Designing a small helical binder for a bacterial PAC domain protein

Our target is a PAC domain-containing protein from Pseudomonadota, and the sequence we use may be just one domain of it. The site of interest is a surface where a helix and the loop after it lie alongside several strands.

Here is the target: MAERIRTHDWSDTPLGPIEGWPQSLKTVVGMMVAAPNPMVLLWGQAGTLIYNDGYARFAGRRHPELLGMGAREGWPEIADFNDTNIRRALAGEAWSLKDQELTLDRRGSPEPTWLDLDYVPVGDESGRPAGLIVFVTETTDRVQAERRVREEAERQRQML

And here is the starting design, a 63-residue minibinder built around two helices: MEELKKELEEFEKPTLKDLKKLVKNVKSSKNGEAGKKILKRLMKAFVEYLQKKREEVEEALKS

Predicted complex (target, then binder):
């Protein structure tokens, strides 16, 4: 992702060319690209998307088109969810969600997913909130496996 | 050696400011357990970033 971010044409995005990026943004992007965990940055009111390799794999067929899109355009199926997330982060709030269900189209059709999501507001050079970094962990397989075990145990009890 | 050490120190000072801002944002969280998890993830990501930048500076200073 580092090379793709460096070579991407940002001039049509709210961020503008990389040469004009604040140092705080450059540091957060550098940290995100170095991290092994799936991470995505939503910058500004539009939630301009920048992400690492882990998130690119999570995004499936939406990558590489997601890079530089606003959050509503990039994930239209959860646009209102992300609008709320951006508003909270720009108000300075950090929070977490566990096993959050989201229906996403990342493989050609809508699919249910379950995610652990950690939200951290990121500031510009003034120190005021200007964006949001998200740590994403997919928990779909564990959630679905736990449901299958619970459902099987319930069927066995009812048969008795 | 002193040149390299001085450049690494100057690199780290600006990035420590940005880390302090991220830590402050997490401390304003209403969820204490979520805050601890987030801090751990931020620290790990930041350490990895510093290690990569240190390697880049060291490589740039080779003759």
């Amino acid at each position: 992702m580092a090379e793709r971010i460096r070579t991407h044409d940002w001039s049509d995005t709210p961020l503008g060319p990389i040469e004009g990026w604040p140092q705080s943004l450059k540091t957060v992007v550098g940290m995100m690209v170095a991290a092994p965990n799936p991470m995505v940055l939503l910058w500004g009111q539009a939630g301009t998307l920048i992400y690492n390799d882990g998130y690119a794999r999570f995004a499936g067929r939406r990558h590489p088109e997601l890079l530089g899109m606003g959050a509503r355009e990039g994930w239209p199926e959860i646009a209102d969810f992300n609008d709320t997330n951006i508003r909270r982060a720009l108000a300075g709030e950090a929070w977490s969600l566990k096993d959050q269900e989201l229906t996403l189209d990342r493989r050609g059709s809508p699919e249910p997913t379950w995610l652990d999501l950690d939200y951290v507001p990121v500031g510009d050079e003034s120190g005021r909130p200007a964006g949001l970094i998200v740590f994403v962990t997919e928990t779909t397989d564990r959630v679905q496996a736990e449901r299958r075990v619970r459902e099987e145990a319930e069927r066995q009890r009812q048969m008795l | 050696m002193e040149e390299l050490k001085k450049e690494l120190e100057e690199f780290e000072k600006p990035t420590l400011k940005d880390l302090k801002k991220l830590v402050k944002n997490v401390k304003s969280s209403k969820n204490g357990e979520a805050g601890k998890k987030i801090l751990k993830r931020l620290m790990k990501a930041f350490v990895e970033y510093l290690q990569k930048k240190r390697e880049e500076v060291e490589e740039a200073l080779k003759s």

On the target, the helical side of the site runs from Q23 to A34, the loop continues through N37, and the strands contribute residues such as W95, D118, V120 and F135. Nothing here has been measured in a lab: every structure is computed, and every outcome is a prediction. Each trial makes one or more substitutions in the binder and compares the result with the best design so far. The starting design has no reliably placed pose on the target, so we begin with no contacts we can trust.

The first trial is N25R+I38L+R41Q, which moves an arginine from the second helix to the first and swaps one branched hydrophobic side chain for another. None of the old residues has an established partner. Predicted binding is reduced. The binder's position stays uncertain, and we cannot say which substitution is responsible.

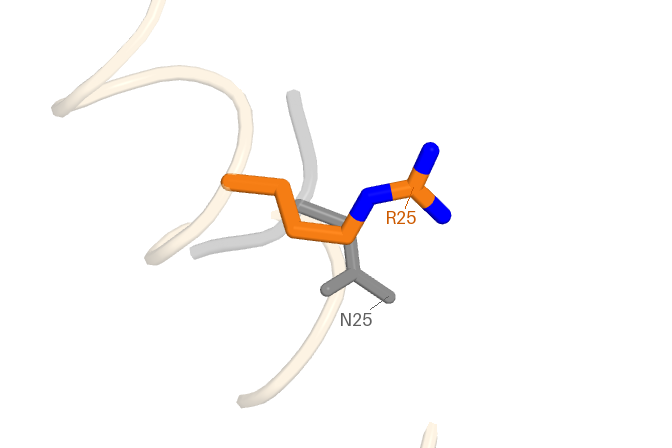
N25R, with the old binder laid onto the new pose and no target residue near enough to draw; close-ups show old side chains in gray, new ones in orange and target residues in blue. Dashes in these pictures mark polar contacts in a single prediction; only those that persist from model to model count as bonds in the text.

Next, Y49D replaces an aromatic ring in the second helix, with no known contact, by a short acid. Predicted affinity decreases, and the pose is still unsettled. Losing a broad packing surface may matter, though no contacts confirm it.

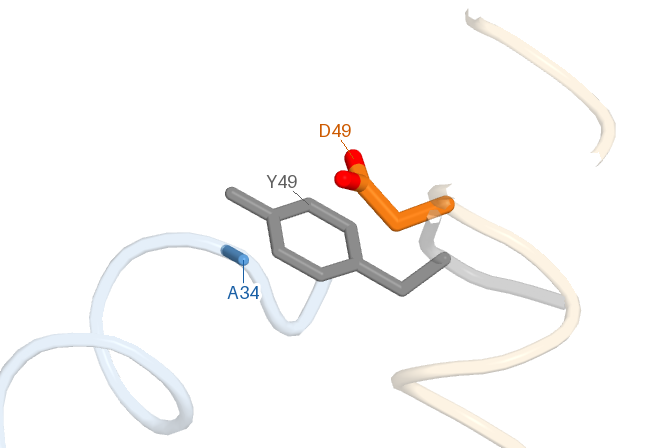
Y49D near target A34, with the old binder laid onto the new pose.

K52E reverses a charge one turn further along, at another residue with no assigned partner. The variant is a poorer predicted binder. With no dependable pose, we cannot tie that to any particular charge on the target.

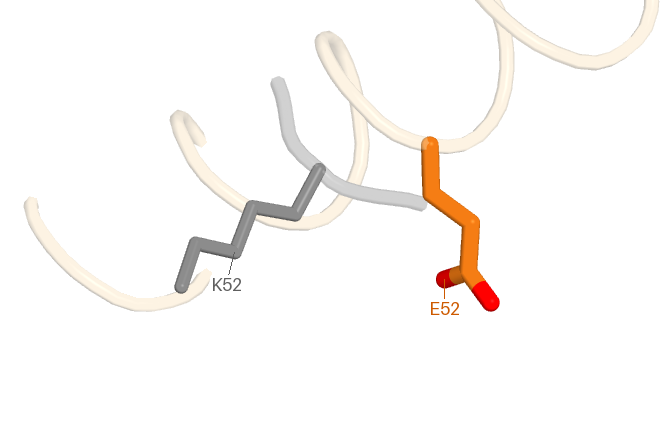
K52E, with the old binder laid onto the new pose and no target residue within drawing range.

Now we move to the first helix with K21R+N25L+S28A, keeping a positive charge and making two polar positions nonpolar, all without known contacts. The combination is expected to reduce affinity. Leucine and alanine generally suit helices, but here no defined interface emerges.

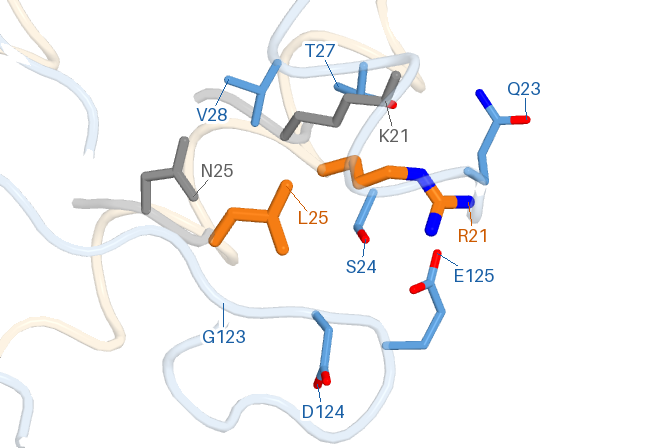
N25L and K21R with target Q23, S24, T27, V28, G123, D124 and E125, the old binder laid onto the new pose.

Y49W returns to the tyrosine, whose partners are unknown, and enlarges its ring. Predicted binding is reduced, with the placement still in doubt. Since both a small acid and a larger aromatic fall short, tyrosine's particular size and shape may suit this position.

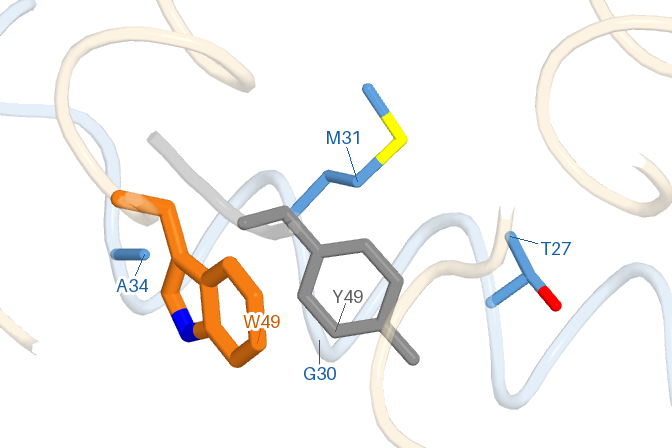
Y49W beside target T27, G30, M31 and A34.

T15Q exchanges a short, branched polar residue in the first helix, again with no established contact, for a longer one. Predicted binding is essentially unchanged. The pose remains uncertain, and we keep the threonine.

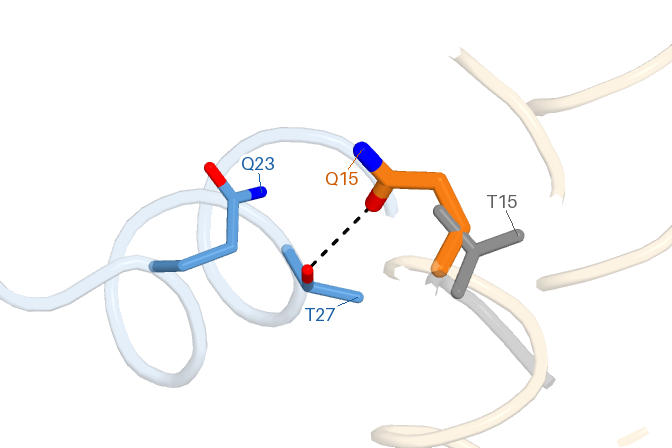
T15Q with target Q23 and T27.

With S28H+E48I+K52L, a serine becomes a histidine and two charged residues in the second helix become hydrophobic. We have no reliable contacts for any of them. Predicted affinity decreases, and the extra nonpolar surface finds no definite place on the target.

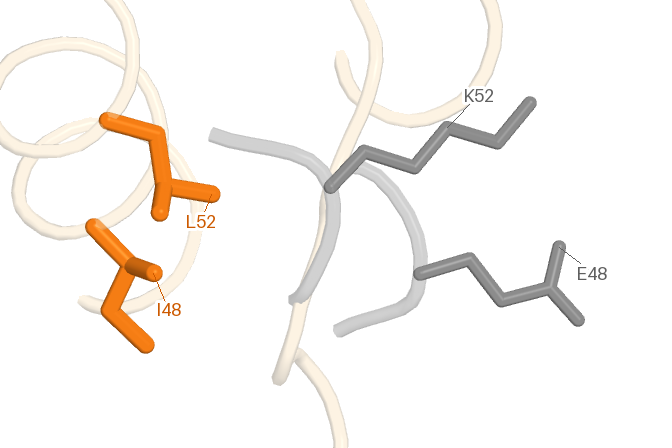
E48I and K52L, with the old binder laid onto the new pose and no target residue close enough to show.

D18K+I38M+E48L removes two acids, adds a lysine and makes a hydrophobic side chain more flexible, all at positions without settled partners. This is a poorer predicted binder, and its pose is too uncertain to explain why.

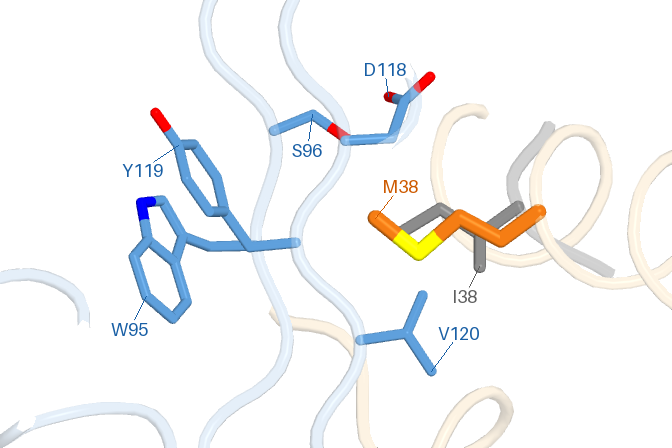
I38M with target W95, S96, D118, Y119 and V120.

L22K puts a charge in place of a first-helix leucine whose contacts are undetermined. The substitution is expected to reduce affinity, and the binder remains poorly placed. The leucine may be needed for packing, either between the helices or against the target.

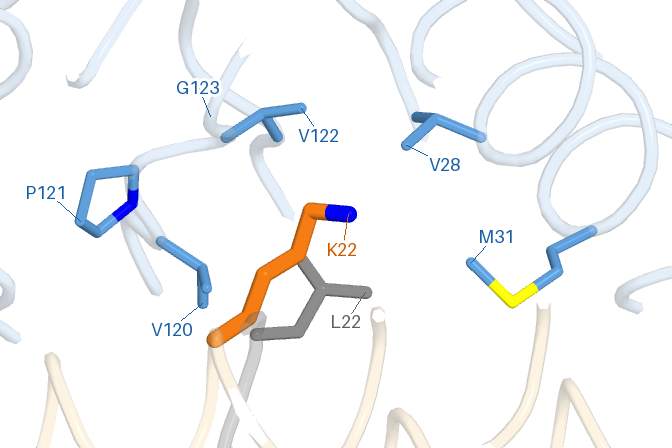
L22K among target V28, M31, V120, P121, V122 and G123.

N25D keeps nearly the same shape but turns a neutral amide, with no known partner, into an acid. Predicted binding is reduced, again without a clear pose. Every replacement of this asparagine so far has been part of a setback, so perhaps a small, neutral hydrogen-bond donor fits best.

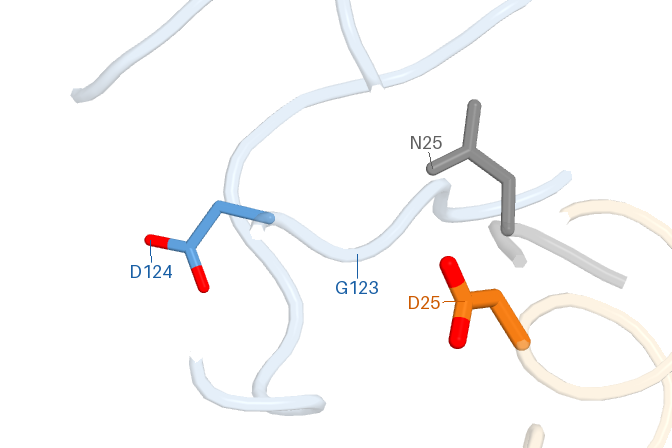
N25D near target G123 and D124, with the old binder laid onto the new pose.

N25D+R41S+Y49Q combines that acid with the removal of two large side chains from the second helix, neither with a firm contact. Predicted affinity decreases and the pose stays unresolved. N25D was unfavorable alone, so we learn little about its companions. The starting sequence remains the best design so far.

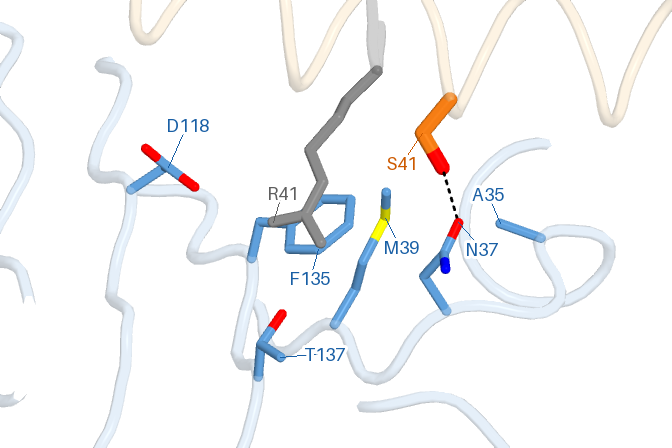
R41S with target A35, N37, M39, D118, F135 and T137.

P14N replaces a proline in the first helix, which has no established contact, with asparagine. Predicted binding is greatly improved, and this becomes the best design so far. We now have a defined pose, yet the new asparagine makes no consistent contact with the target. The benefit is therefore probably indirect. Proline lacks the backbone hydrogen that a helix uses for bonding, so removing it may let this helix take a shape that fits the site.

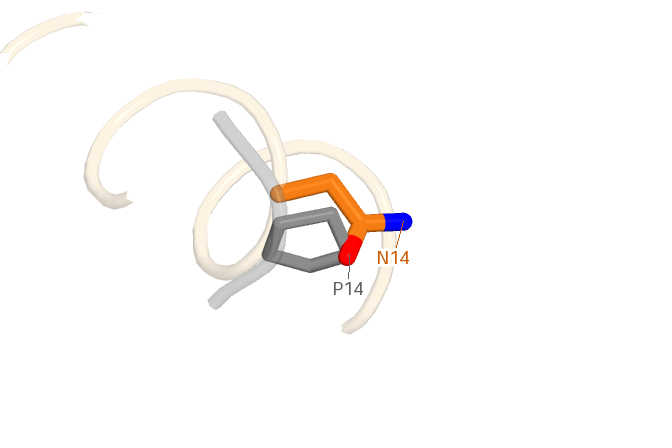
P14N, with no target residue near enough to be drawn.

Building on P14N, D18E lengthens an acid by one carbon. The aspartate packs against target S24 and T27 and hydrogen-bonds to T27. Predicted affinity increases, and we carry the substitution forward. The glutamate hydrogen-bonds to target S24 instead, still packs on S24 and T27, and also reaches V28. Elsewhere, binder N14 now touches target Q23, while binder F46 loses target T27. The likely advantage is reach: the longer chain covers more of the target helix while keeping a polar tip.

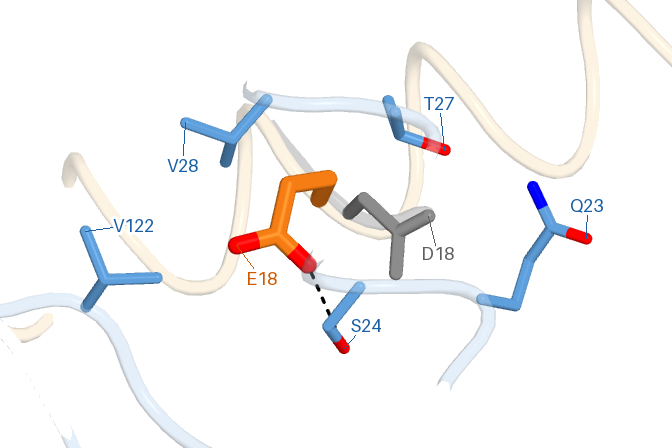
D18E with target Q23, S24, T27, V28 and V122.

A34L+I38H+F46Y changes the second helix. Binder A34 only grazes target S96, binder I38 packs on target W95 and D118, and binder F46 rests on target M31. Predicted affinity decreases sharply, so we discard the set. The binder no longer has a reliable pose. Leucine may crowd the strands, histidine brings polarity to a hydrophobic contact, and tyrosine adds a hydroxyl that may be hard to accommodate. This trial cannot separate those possibilities.

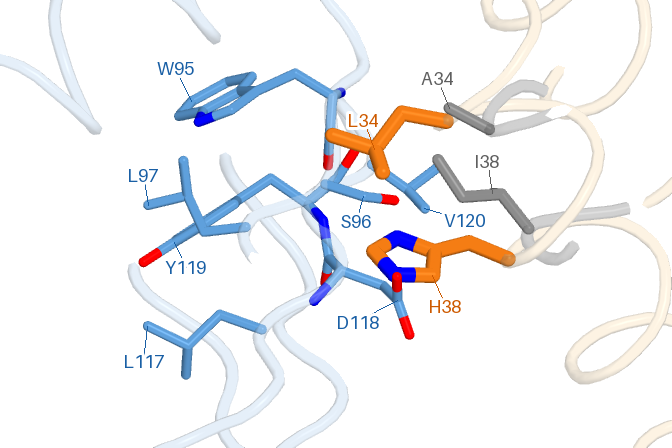
I38H and A34L with target W95, S96, L97, L117, D118, Y119 and V120, the variant laid onto the earlier design's pose.

Now consider S29M+K37R+F46T. Binder S29, in the loop between the helices, packs on target E93 and A94 and hydrogen-bonds to the A94 backbone. Binder K37 packs against target D118 and forms a salt bridge with it, and binder F46 lies on target M31. The result is a better predicted binder, and all three substitutions join the best design so far.

The methionine gives up the hydrogen bond and packs on target A94 and W95. The arginine keeps the salt bridge to target D118, while the threonine just brushes target M31. The neighbors adjust too: binder T15 and E18 gain target M31, and binder I38 shifts from target W95 to V120. Binder L22 loses target I133, and binder L42 loses target V120. Methionine against tryptophan is a plausible gain, and the smaller threonine may let the first helix settle toward target M31, but no single substitution can take the credit.

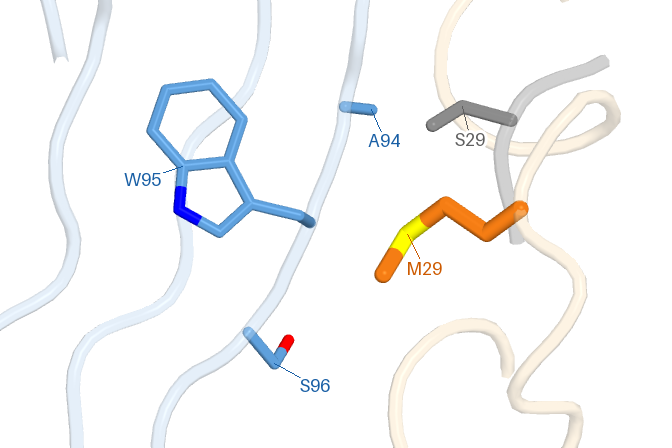
S29M with target A94, W95 and S96, the old binder laid onto the new pose.

In K21H+K44R+Y49W, we start from binder K21 lightly touching target S24, G123 and D124, binder K44 packing on target P36, and binder Y49 lying across target G30, M31 and A34. This combination is expected to reduce affinity greatly, and it is not kept. Neither the histidine nor the arginine holds a steady contact, while the tryptophan covers the same residues as the tyrosine. Binder R41 also loses target N37, and binder A45 loses target A35. The second helix seems to ease away from the target loop, perhaps because the larger ring props it up. That would fit the earlier result for Y49W alone, though the other substitutions may contribute.

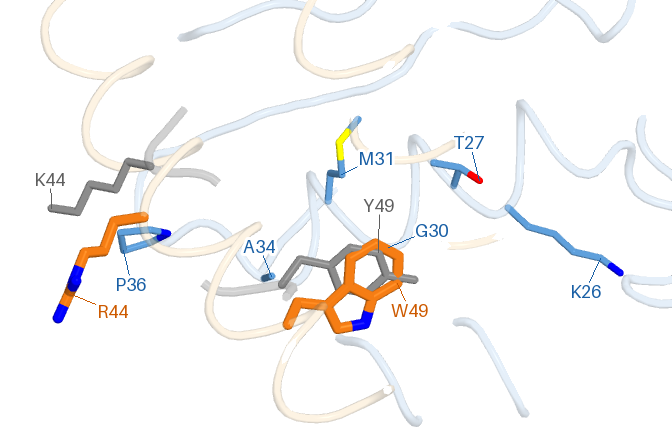
Y49W and K44R with target K26, T27, G30, M31, A34 and P36.

The best design overall is therefore P14N+D18E+S29M+K37R+F46T. It is a far better predicted binder than the start, and its modelled interface is well defined.

Here is its sequence: MEELKKELEEFEKNTLKELKKLVKNVKSMKNGEAGKRILKRLMKATVEYLQKKREEVEEALKS

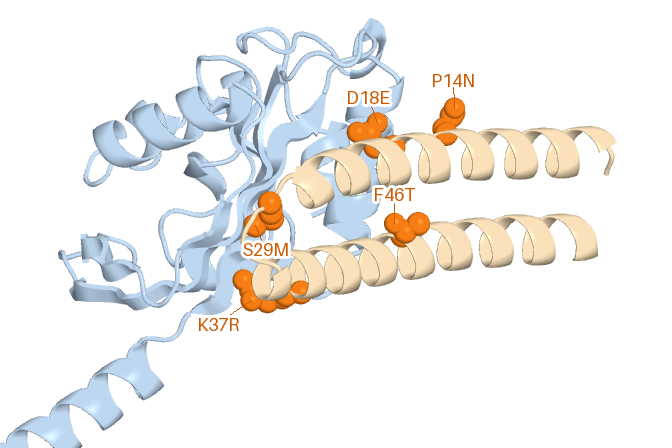
The final complex, with the target in pale blue, the binder in pale orange and side chains that differ from the start as orange spheres.

So what does this target want? The predictions favor a first helix without proline at binder position 14, lying along the target helix. Binder N14 meets target Q23, binder T15 meets target M31, and a glutamate at binder position 18 spans target S24, T27, V28 and M31. They also favor a neutral asparagine at binder position 25, which hydrogen-bonds to the backbone of target P121.

Over the strands, the modelled interface calls for hydrophobic side chains: binder M29 on target A94 and W95, binder V26 and I38 on target V120, and binder L42 on target F135. Beside them it uses positive charge, with binder R37 and R41 both forming salt bridges to target D118, and R41 also hydrogen-bonding to target T137. Further along, binder K44, A45 and E48 rest on target P36, A35 and A34 respectively, and a tyrosine at binder position 49 covers target G30, M31 and A34.

As for what to avoid, the predictions argue against lysine at binder position 22, aspartate at 25, aspartate or tryptophan at 49, and glutamate at 52, although each was tested alone only before the pose was defined. They also suggest caution about adding bulk or polarity where the second helix packs against the target, though that evidence comes from combined substitutions.